# Interface mutations in an antibody Fv against a dinitrogenase iron-molybdenum cofactor biosynthesis domain protein

## Starting design and its predicted pose

The target is the dinitrogenase iron-molybdenum cofactor biosynthesis domain-containing protein from a Chloroflexota bacterium. The binder is an antibody Fv, with one heavy-chain and one light-chain variable domain. Every structure and every effect on binding described here comes from a structure prediction model, not from a laboratory test. Residues are numbered sequentially along each chain, not by an antibody scheme.

Target sequence: MTELSEKKLIAVGVNLDGHIWEEHLGMAPQFYIYDLTGRLLEKRPNPYGANVKGSKHHGNPKLIVELLPECGVFIARAMGKAGQLKDLGINPVITQAPDPDAAVKRFLGNG

Starting design: VH: QVQLVQSGAEVKKPGASVKVSCKASGYTFTDLKIHWVRQAPGQGLEYMGWIAGLNGLTNYAQKFQGRVTMTRDTSISTVYMEVRRLRSDDTAVYYCATFKYEHSVWGQGTLVTVSS VL: DIVMTQSPSSLSASVGDRVTITCRASQNIENNLHWYQHEPGKAPKLLIYAANNLAGGVTSRFSGSGSGTDFTLTISTLQPEDFATYYCLQQYVFPLTFGGGTKVDIK

Predicted starting complex, target first:
Amino acid sequence: MTELSEKKLIAVGVNLDGHIWEEHLGMAPQFYIYDLTGRLLEKRPNPYGANVKGSKHHGNPKLIVELLPECGVFIARAMGKAGQLKDLGINPVITQAPDPDAAVKRFLGNG
Amino acid sequence: QVQLVQSGAEVKKPGASVKVSCKASGYTFTDLKIHWVRQAPGQGLEYMGWIAGLNGLTNYAQKFQGRVTMTRDTSISTVYMEVRRLRSDDTAVYYCATFKYEHSVWGQGTLVTVSS
Amino acid sequence: DIVMTQSPSSLSASVGDRVTITCRASQNIENNLHWYQHEPGKAPKLLIYAANNLAGGVTSRFSGSGSGTDFTLTISTLQPEDFATYYCLQQYVFPLTFGGGTKVDIK
């Protein structure tokens, strides 16, 4: 449990080319991490990403939650385990936005 | 299918606080982001911020940062909005709402009157 | 914050008139603009979403146009129930911001 933390940041599953990852969130090569003003703070590699040779993609949402402990919102094109993310207090967001910045703006402005 | 029902009108003195409730009914409270909007007498609509039902994440418009606190109780599908250190210019009807592009759902409004 | 400048602030019109209300955003908001009708004592009612889409249950006398920074709400043939205050709302970036409103009064 993160002390005094509200999980205030927003993670977007992103391909290496900067486009939103088109498959399930947990396999994204990296995550872009944003604050609540819509500012990109960090591009964090995913050790479980589809681009990692020899990694096993187990679909375990706890592994991703542990990788992103400061994030309370996960944005992706697809999520296979959205219900489990909700059980862990993570707001799962499926987006059709054209890029990560747009996806975050849409979440912050509506839902 | 979502409905939002707010608590009743309140009369407060300057310096007090007020806490307005908004109970959601319908599909799933934890999928909702509840927005708050107010309208002072003779004035336009003024946006205040939102709270996420799932995890209580909040975002406040700058004018209200530091004076407004939004909370929720998922067990009763209810959000709360509190304004502290009330002034006479906080007299307004306060609305909770959902804002989806194709439709919105609004609470009935709660009149808060701040008078000495 | 995005400033939404709505005009006129008020107008007087007769039943049957064509009414036009404009809204200008301080920066490009693409089509992320909505129009609301607000009658005293009632909650605001969504009329038009995403600049030009008629909300469910709303009469086709209402229409919206525009994109980017300049938007228009049109009431083709004003009816007695249309005397209200109208607001534009941008939902492009946080915080959401309303225009100042346009009060439509009976002449």

In the predicted pose, heavy-chain CDR-H1 and CDR-H2 supply most of the contacts. Heavy-chain Asp31 forms a salt bridge with target Lys86, and the heavy-chain Lys33 side chain hydrogen-bonds to the backbone of target Phe107 and Asn110. Heavy-chain Trp50 packs against target Phe107. Heavy-chain Leu54 rests on target Lys86, Ile90 and Asn91, and Leu57 on target Lys8 and Leu36. The side chains of heavy-chain Asn55 and Asn59 hydrogen-bond to target backbone, at Gly72 and Gly89 and at Leu36 respectively. Light-chain CDR-L3 covers the target's C-terminal end: Gln91 hydrogen-bonds to the Gly109 backbone, Val93 meets Lys105, Phe94 meets Leu108, and Leu96 meets Gly109. This design is the first parent.

## Heavy-chain p.Leu54Ile and p.Leu57Tyr

Binding by the p.Leu54Ile/p.Leu57Tyr variant is predicted to trail that of the parent by a wide margin. Both mutations lie in CDR-H2. In the parent, Leu54 packs on target Lys86, Ile90 and Asn91, and Leu57 on target Lys8 and Leu36. The model does not settle the mutant on the target with confidence, so no new contacts can be read. Tyrosine may be too bulky for the place Leu57 fills. The parent is unchanged.

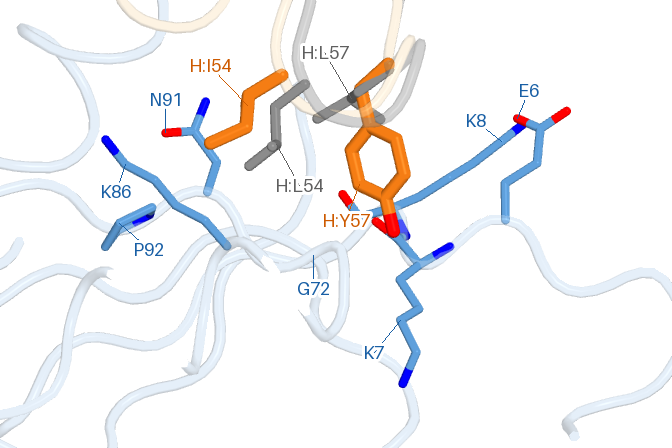
Heavy-chain p.Leu54Ile and p.Leu57Tyr laid onto the parent's pose, near target Lys8, Lys86 and Asn91, with the old side chains gray, the new ones orange and the target residues blue. Only one of the repeated predictions is pictured each time, with dashes for its possible hydrogen bonds; a bond that most other predictions lack is treated as absent in the text.

## Heavy-chain p.Leu54Val and p.Tyr101Leu with light-chain p.Leu96Phe

The affinity of this triple mutant probably sinks far below that of the parent. Heavy-chain Leu54 and light-chain Leu96 both pack on the target, the latter on Gly109, while heavy-chain Tyr101 in CDR-H3 only grazes target Asn110. None of the three replacements has a reliable predicted placement. Valine is smaller than leucine and may fill the Leu54 contact less well, but the three effects cannot be separated. The parent stays in place.

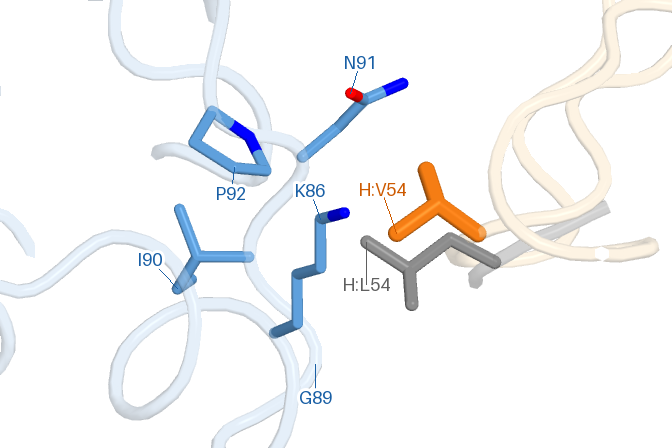
Heavy-chain p.Leu54Val laid onto the parent's pose, near target Lys86, Ile90 and Asn91.

## Heavy-chain p.His35Ser, p.Asn55His and p.Asn59Tyr

Introducing p.His35Ser, p.Asn55His and p.Asn59Tyr into the heavy chain is predicted to decrease its affinity for the target strongly. His35, in CDR-H1, makes only slight contact with target Gly109 and Asn110. The two asparagines do more, since their side chains hydrogen-bond to target backbone. The mutant's pose is too uncertain to show what replaces those bonds. Losing the asparagine amides is a plausible cause. The parent is kept.

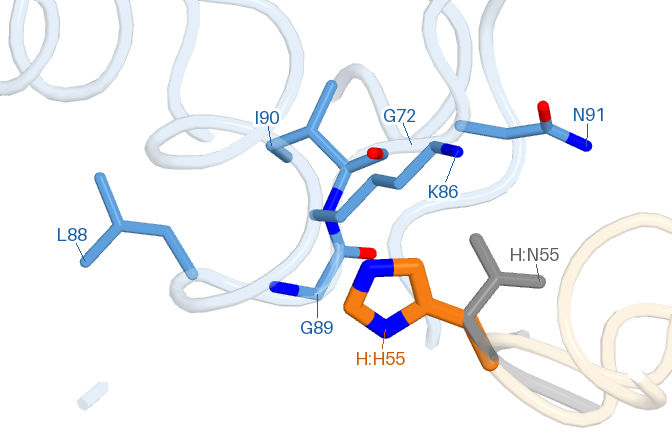
Heavy-chain p.Asn55His laid onto the parent's pose, near target Gly72, Gly89 and Asn91.

## Heavy-chain p.Leu54Met and p.Leu57Phe

Binding is evaluated for p.Leu54Met with p.Leu57Phe, which together are predicted to hurt it badly. Both replacements are nonpolar, like the leucines that pack on target Lys86, Ile90 and Asn91 and on target Lys8 and Leu36. Even so, the model finds no dependable pose. Greasy character alone therefore seems insufficient here, and side-chain shape may matter as well. The parent does not change.

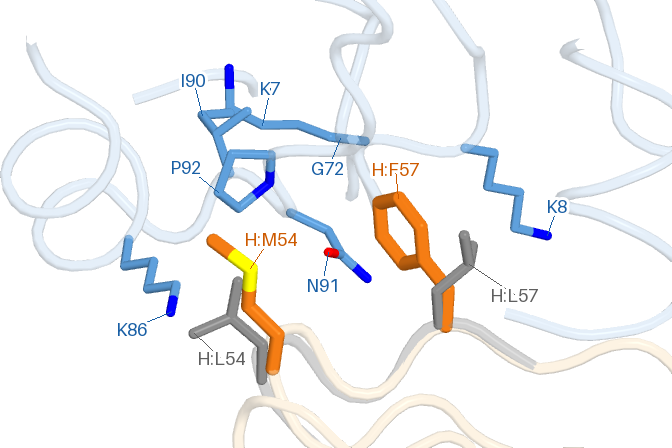
Heavy-chain p.Leu54Met and p.Leu57Phe laid onto the parent's pose, near target Lys8, Lys86 and Ile90.

## Heavy-chain p.Asn55Ser with light-chain p.Gln91Lys

Introduced into the binder, p.Asn55Ser and p.Gln91Lys give an affinity that is predicted to be severely compromised. In the parent, both side chains hydrogen-bond to target backbone: heavy-chain Asn55 to Gly72 and Gly89, light-chain Gln91 to Gly109. Neither bond can be traced in the mutant, whose placement is unresolved. Lysine also brings a positive charge towards a target segment that already holds Lys105 and Arg106, which may be unfavorable. The parent remains.

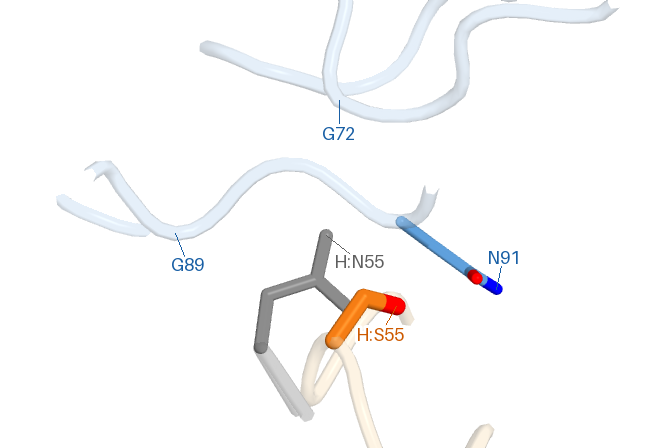
Heavy-chain p.Asn55Ser near target Gly72, Gly89 and Asn91.

## Heavy-chain p.Leu54Gln and p.Tyr101Arg with light-chain p.Leu96Ile

Binding by this triple mutant is predicted to fall far short of the parent's. Heavy-chain Leu54 and light-chain Leu96 are packing residues, and heavy-chain Tyr101 has only a passing contact with target Asn110. The mutant lacks a trustworthy pose. Glutamine puts a polar group where leucine made a nonpolar contact, a likely but unisolated part of the loss. The parent carries on unaltered.

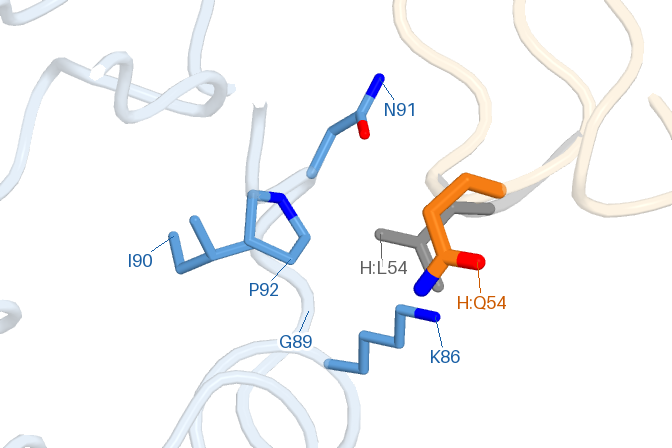
Heavy-chain p.Leu54Gln near target Lys86, Ile90 and Asn91.

## Heavy-chain p.Lys33Val with light-chain p.Phe94Val

The affinity of the p.Lys33Val/p.Phe94Val mutant probably drops well below the parent's. Heavy-chain Lys33 both packs on target Phe107 and Asn110 and hydrogen-bonds to their backbone, while light-chain Phe94 packs on target Leu108. No clear arrangement of the mutant emerges. A valine side chain cannot hydrogen-bond, so the Lys33 bonds would be lost, which may explain part of the result. The parent is retained.

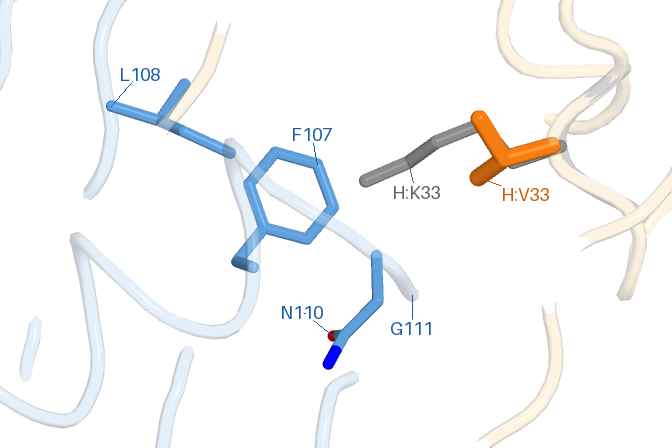
Heavy-chain p.Lys33Val laid onto the parent's pose, near target Phe107 and Asn110.

## Heavy-chain p.Asn55His and p.Thr58Val

Introducing p.Asn55His with p.Thr58Val is predicted to lower the binder's affinity for the target greatly. Asn55 again gives up the amide that bonds to the backbone of target Gly72 and Gly89. Thr58, also in CDR-H2, merely brushes target Leu36. The mutant's position on the target is not reliably predicted. Since Thr58 contributes little contact, the histidine may matter more, though the pair does not prove it. The parent holds.

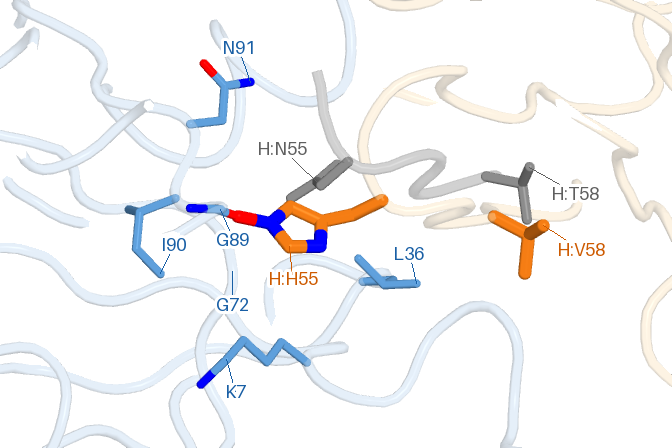
Heavy-chain p.Asn55His and p.Thr58Val near target Leu36, Gly72 and Gly89.

## Heavy-chain p.Lys33Tyr and p.Leu54Gln with light-chain p.Val93Met

Binding is evaluated for p.Lys33Tyr, p.Leu54Gln and p.Val93Met, a set predicted to hurt it severely. The mutations touch three parent contacts: heavy-chain Lys33 with target Phe107 and Asn110, heavy-chain Leu54 with target Lys86, Ile90 and Asn91, and light-chain Val93 with target Lys105. The model leaves the mutant without a firm pose. Tyrosine lacks lysine's charge and flexible chain, so it may not reproduce the Lys33 contacts. The parent is unaffected.

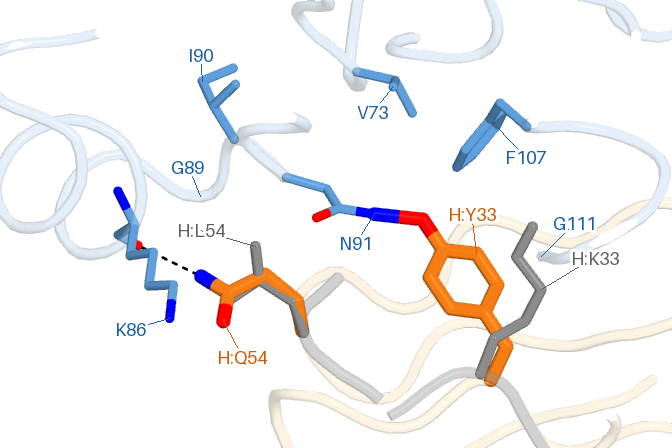
Heavy-chain p.Lys33Tyr and p.Leu54Gln near target Lys86, Asn91 and Phe107.

## Heavy-chain p.Phe99Leu with light-chain p.Val93Ser

Introduced into the binder, p.Phe99Leu and p.Val93Ser give an affinity that is predicted to be improved. Heavy-chain residue 99, in CDR-H3, keeps only a light contact, now with target Asn110 and Gly111. Light-chain Ser93 still packs on target Lys105. Elsewhere, heavy-chain Asn55 gains a hydrogen bond to target Asn91, and light-chain Tyr92 gains one to target Lys105. These added bonds may underlie the gain, but neither mutation can be credited alone. Both are carried into the new parent.

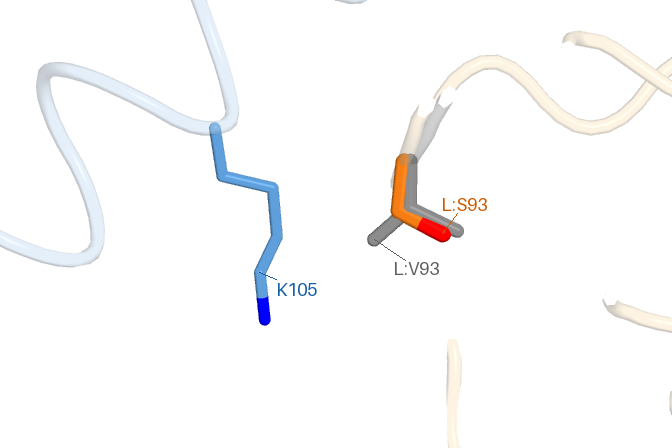
Light-chain p.Val93Ser near target Lys105.

## Heavy-chain p.His35Tyr with light-chain p.Gln91Asn

Binding by the p.His35Tyr/p.Gln91Asn variant is predicted to trail the new parent's by a large margin. Light-chain Gln91 packs on target Gly109 and hydrogen-bonds to its backbone, and heavy-chain His35 lightly touches target Gly109, Asn110 and Gly111. The mutant cannot be placed with assurance. Asparagine is shorter than glutamine and may fail to reach Gly109. The parent is still the one carrying p.Phe99Leu and p.Val93Ser.

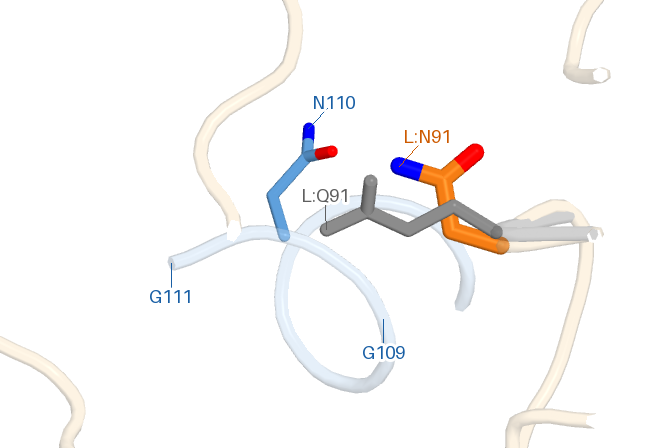
Light-chain p.Gln91Asn laid onto the parent's pose, near target Gly109, Asn110 and Gly111.

## Heavy-chain p.Ala52Leu, p.Gly53Ala and p.Tyr101Met

The affinity of this triple mutant probably rises far above that of the parent. Ala52, in CDR-H2, scarcely meets target Asn91, whereas Leu52 packs on both Asn91 and Phe107. Residue 53 has no steady target contact before or after. Met101 gives up Tyr101's packing on target Asn110, Lys33 also stops packing there, and Asn55 loses its bond to Asn91. The larger nonpolar side chain at 52 may outweigh these losses, though no mutant isolates it. All three mutations join the parent.

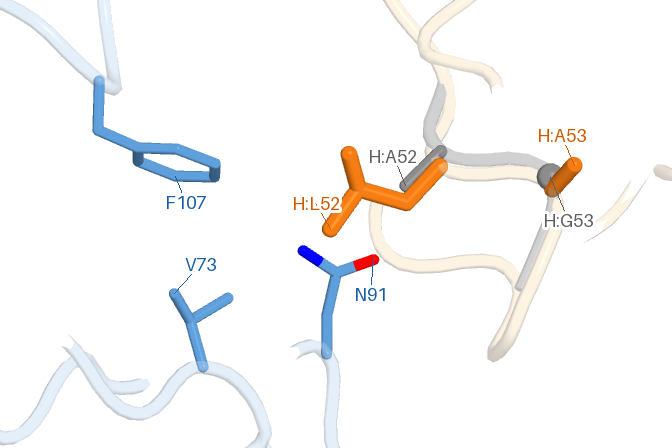
Heavy-chain p.Ala52Leu and p.Gly53Ala near target Val73, Asn91 and Phe107.

## Heavy-chain p.His35Arg and p.Leu52Lys with light-chain p.Phe94Trp

Introducing p.His35Arg, p.Leu52Lys and p.Phe94Trp is predicted to decrease affinity for the target sharply. Heavy-chain Leu52 packs on target Asn91 and Phe107, and light-chain Phe94 on target Leu108, while heavy-chain His35 makes slight contact with target Asn110 and Gly111. The mutant's pose is left undecided. A charged lysine is probably a poor substitute for leucine beside Phe107. The parent keeps Leu52.

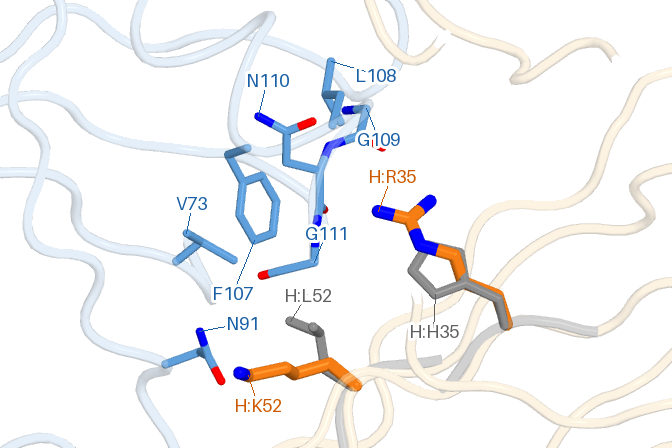
Heavy-chain p.Leu52Lys and p.His35Arg laid onto the parent's pose, near target Asn91, Phe107 and Asn110.

## Heavy-chain p.Gly56Asp, p.Leu57Phe and p.Leu99Gln

Binding is evaluated for p.Gly56Asp, p.Leu57Phe and p.Leu99Gln, which are together predicted to hurt it badly. Here the contacts can be read, and some increase. The Asp56 backbone hydrogen-bonds to target Lys8, Phe57 spreads over eight target residues including Lys8, Leu36 and Phe107, and light-chain Gln91 packs on target Asn110. Against this, Gln99 loses its slight touch on Gly111, heavy-chain Lys33 no longer packs on Phe107, and light-chain Ser93 leaves Lys105. These contacts do not clearly explain so large a drop. The parent stands.

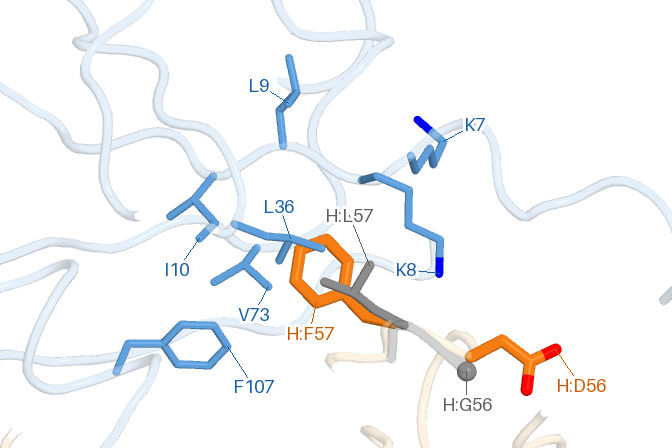
Heavy-chain p.Leu57Phe and p.Gly56Asp near target Lys8, Leu36 and Phe107.

## Heavy-chain p.Thr58Gly with light-chain p.Asn32Met and p.Gln91Tyr

Introduced into the binder, p.Thr58Gly, p.Asn32Met and p.Gln91Tyr give an affinity that is predicted to be improved. Light-chain Gln91 exchanges its hydrogen bond to the Gly109 backbone for Tyr91 packing on target Asn110 and Gly111. Light-chain residue 32, in CDR-L1, shifts a faint contact from target Asn110 to Arg106, and heavy-chain Gly58 still only skims Leu36. Heavy-chain Lys33 loses its packing on Phe107. The broad aromatic face of Tyr91 may help, but the credit remains shared. All three mutations are carried forward.

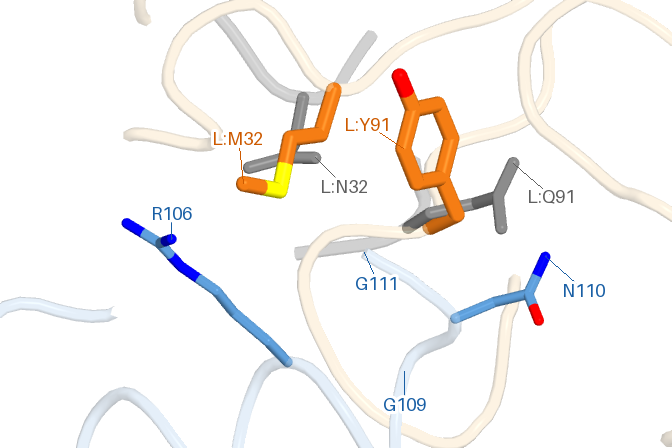
Light-chain p.Gln91Tyr and p.Asn32Met near target Arg106, Asn110 and Gly111.

## Final design

The last parent is the overall best, and its predicted binding is far stronger than that of the starting design. It carries heavy-chain p.Ala52Leu, p.Gly53Ala, p.Thr58Gly, p.Phe99Leu and p.Tyr101Met, and light-chain p.Asn32Met, p.Gln91Tyr and p.Val93Ser.

Final design: VH: QVQLVQSGAEVKKPGASVKVSCKASGYTFTDLKIHWVRQAPGQGLEYMGWILALNGLGNYAQKFQGRVTMTRDTSISTVYMEVRRLRSDDTAVYYCATLKMEHSVWGQGTLVTVSS VL: DIVMTQSPSSLSASVGDRVTITCRASQNIENMLHWYQHEPGKAPKLLIYAANNLAGGVTSRFSGSGSGTDFTLTISTLQPEDFATYYCLQYYSFPLTFGGGTKVDIK

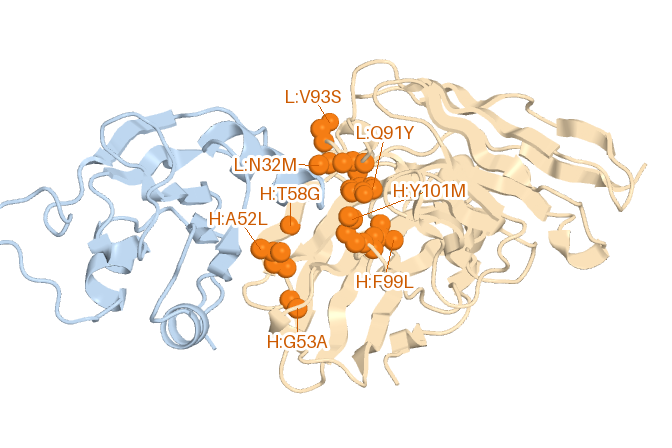
The whole final complex, with the target pale blue, the binder pale orange and the side chains that differ from the starting design shown as orange spheres.

## What this target wants from a binder

The predictions favor a nonpolar CDR-H2 surface framed by polar anchors. Heavy-chain Leu54 and Leu57 pack on the target throughout. Every mutant that replaces either one falls far behind, even with similar nonpolar side chains, although each also carries other mutations. At heavy-chain 52, leucine beside target Asn91 and Phe107 accompanies a large gain and lysine a large loss, so a nonpolar side chain looks preferable there.

Among the anchors, heavy-chain Asn55 is best left as asparagine, since histidine and serine both appear only in much weaker mutants. Asn59 deserves similar caution on the evidence of a single combined trial. Heavy-chain Lys33 also looks worth keeping, as valine and tyrosine fare badly in combination. Asp31, paired with target Lys86, and Trp50, packed on target Phe107 and Leu108, are never varied. Their contacts argue for an acid and a large aromatic, but no mutant tests this.

On the light chain, position 91 accepts tyrosine against target Asn110 and Gly111, while lysine and asparagine occur only in losing sets. Small, polar serine is compatible with improvement at 93, near target Lys105, whereas methionine is not seen to help. Phe94 and Leu96 are safest unchanged. What the predictions warn against most is disturbing several of these contacts at once, and trusting added contacts alone: the phenylalanine at heavy-chain 57 gathers many, yet its mutant is still predicted to bind far less well.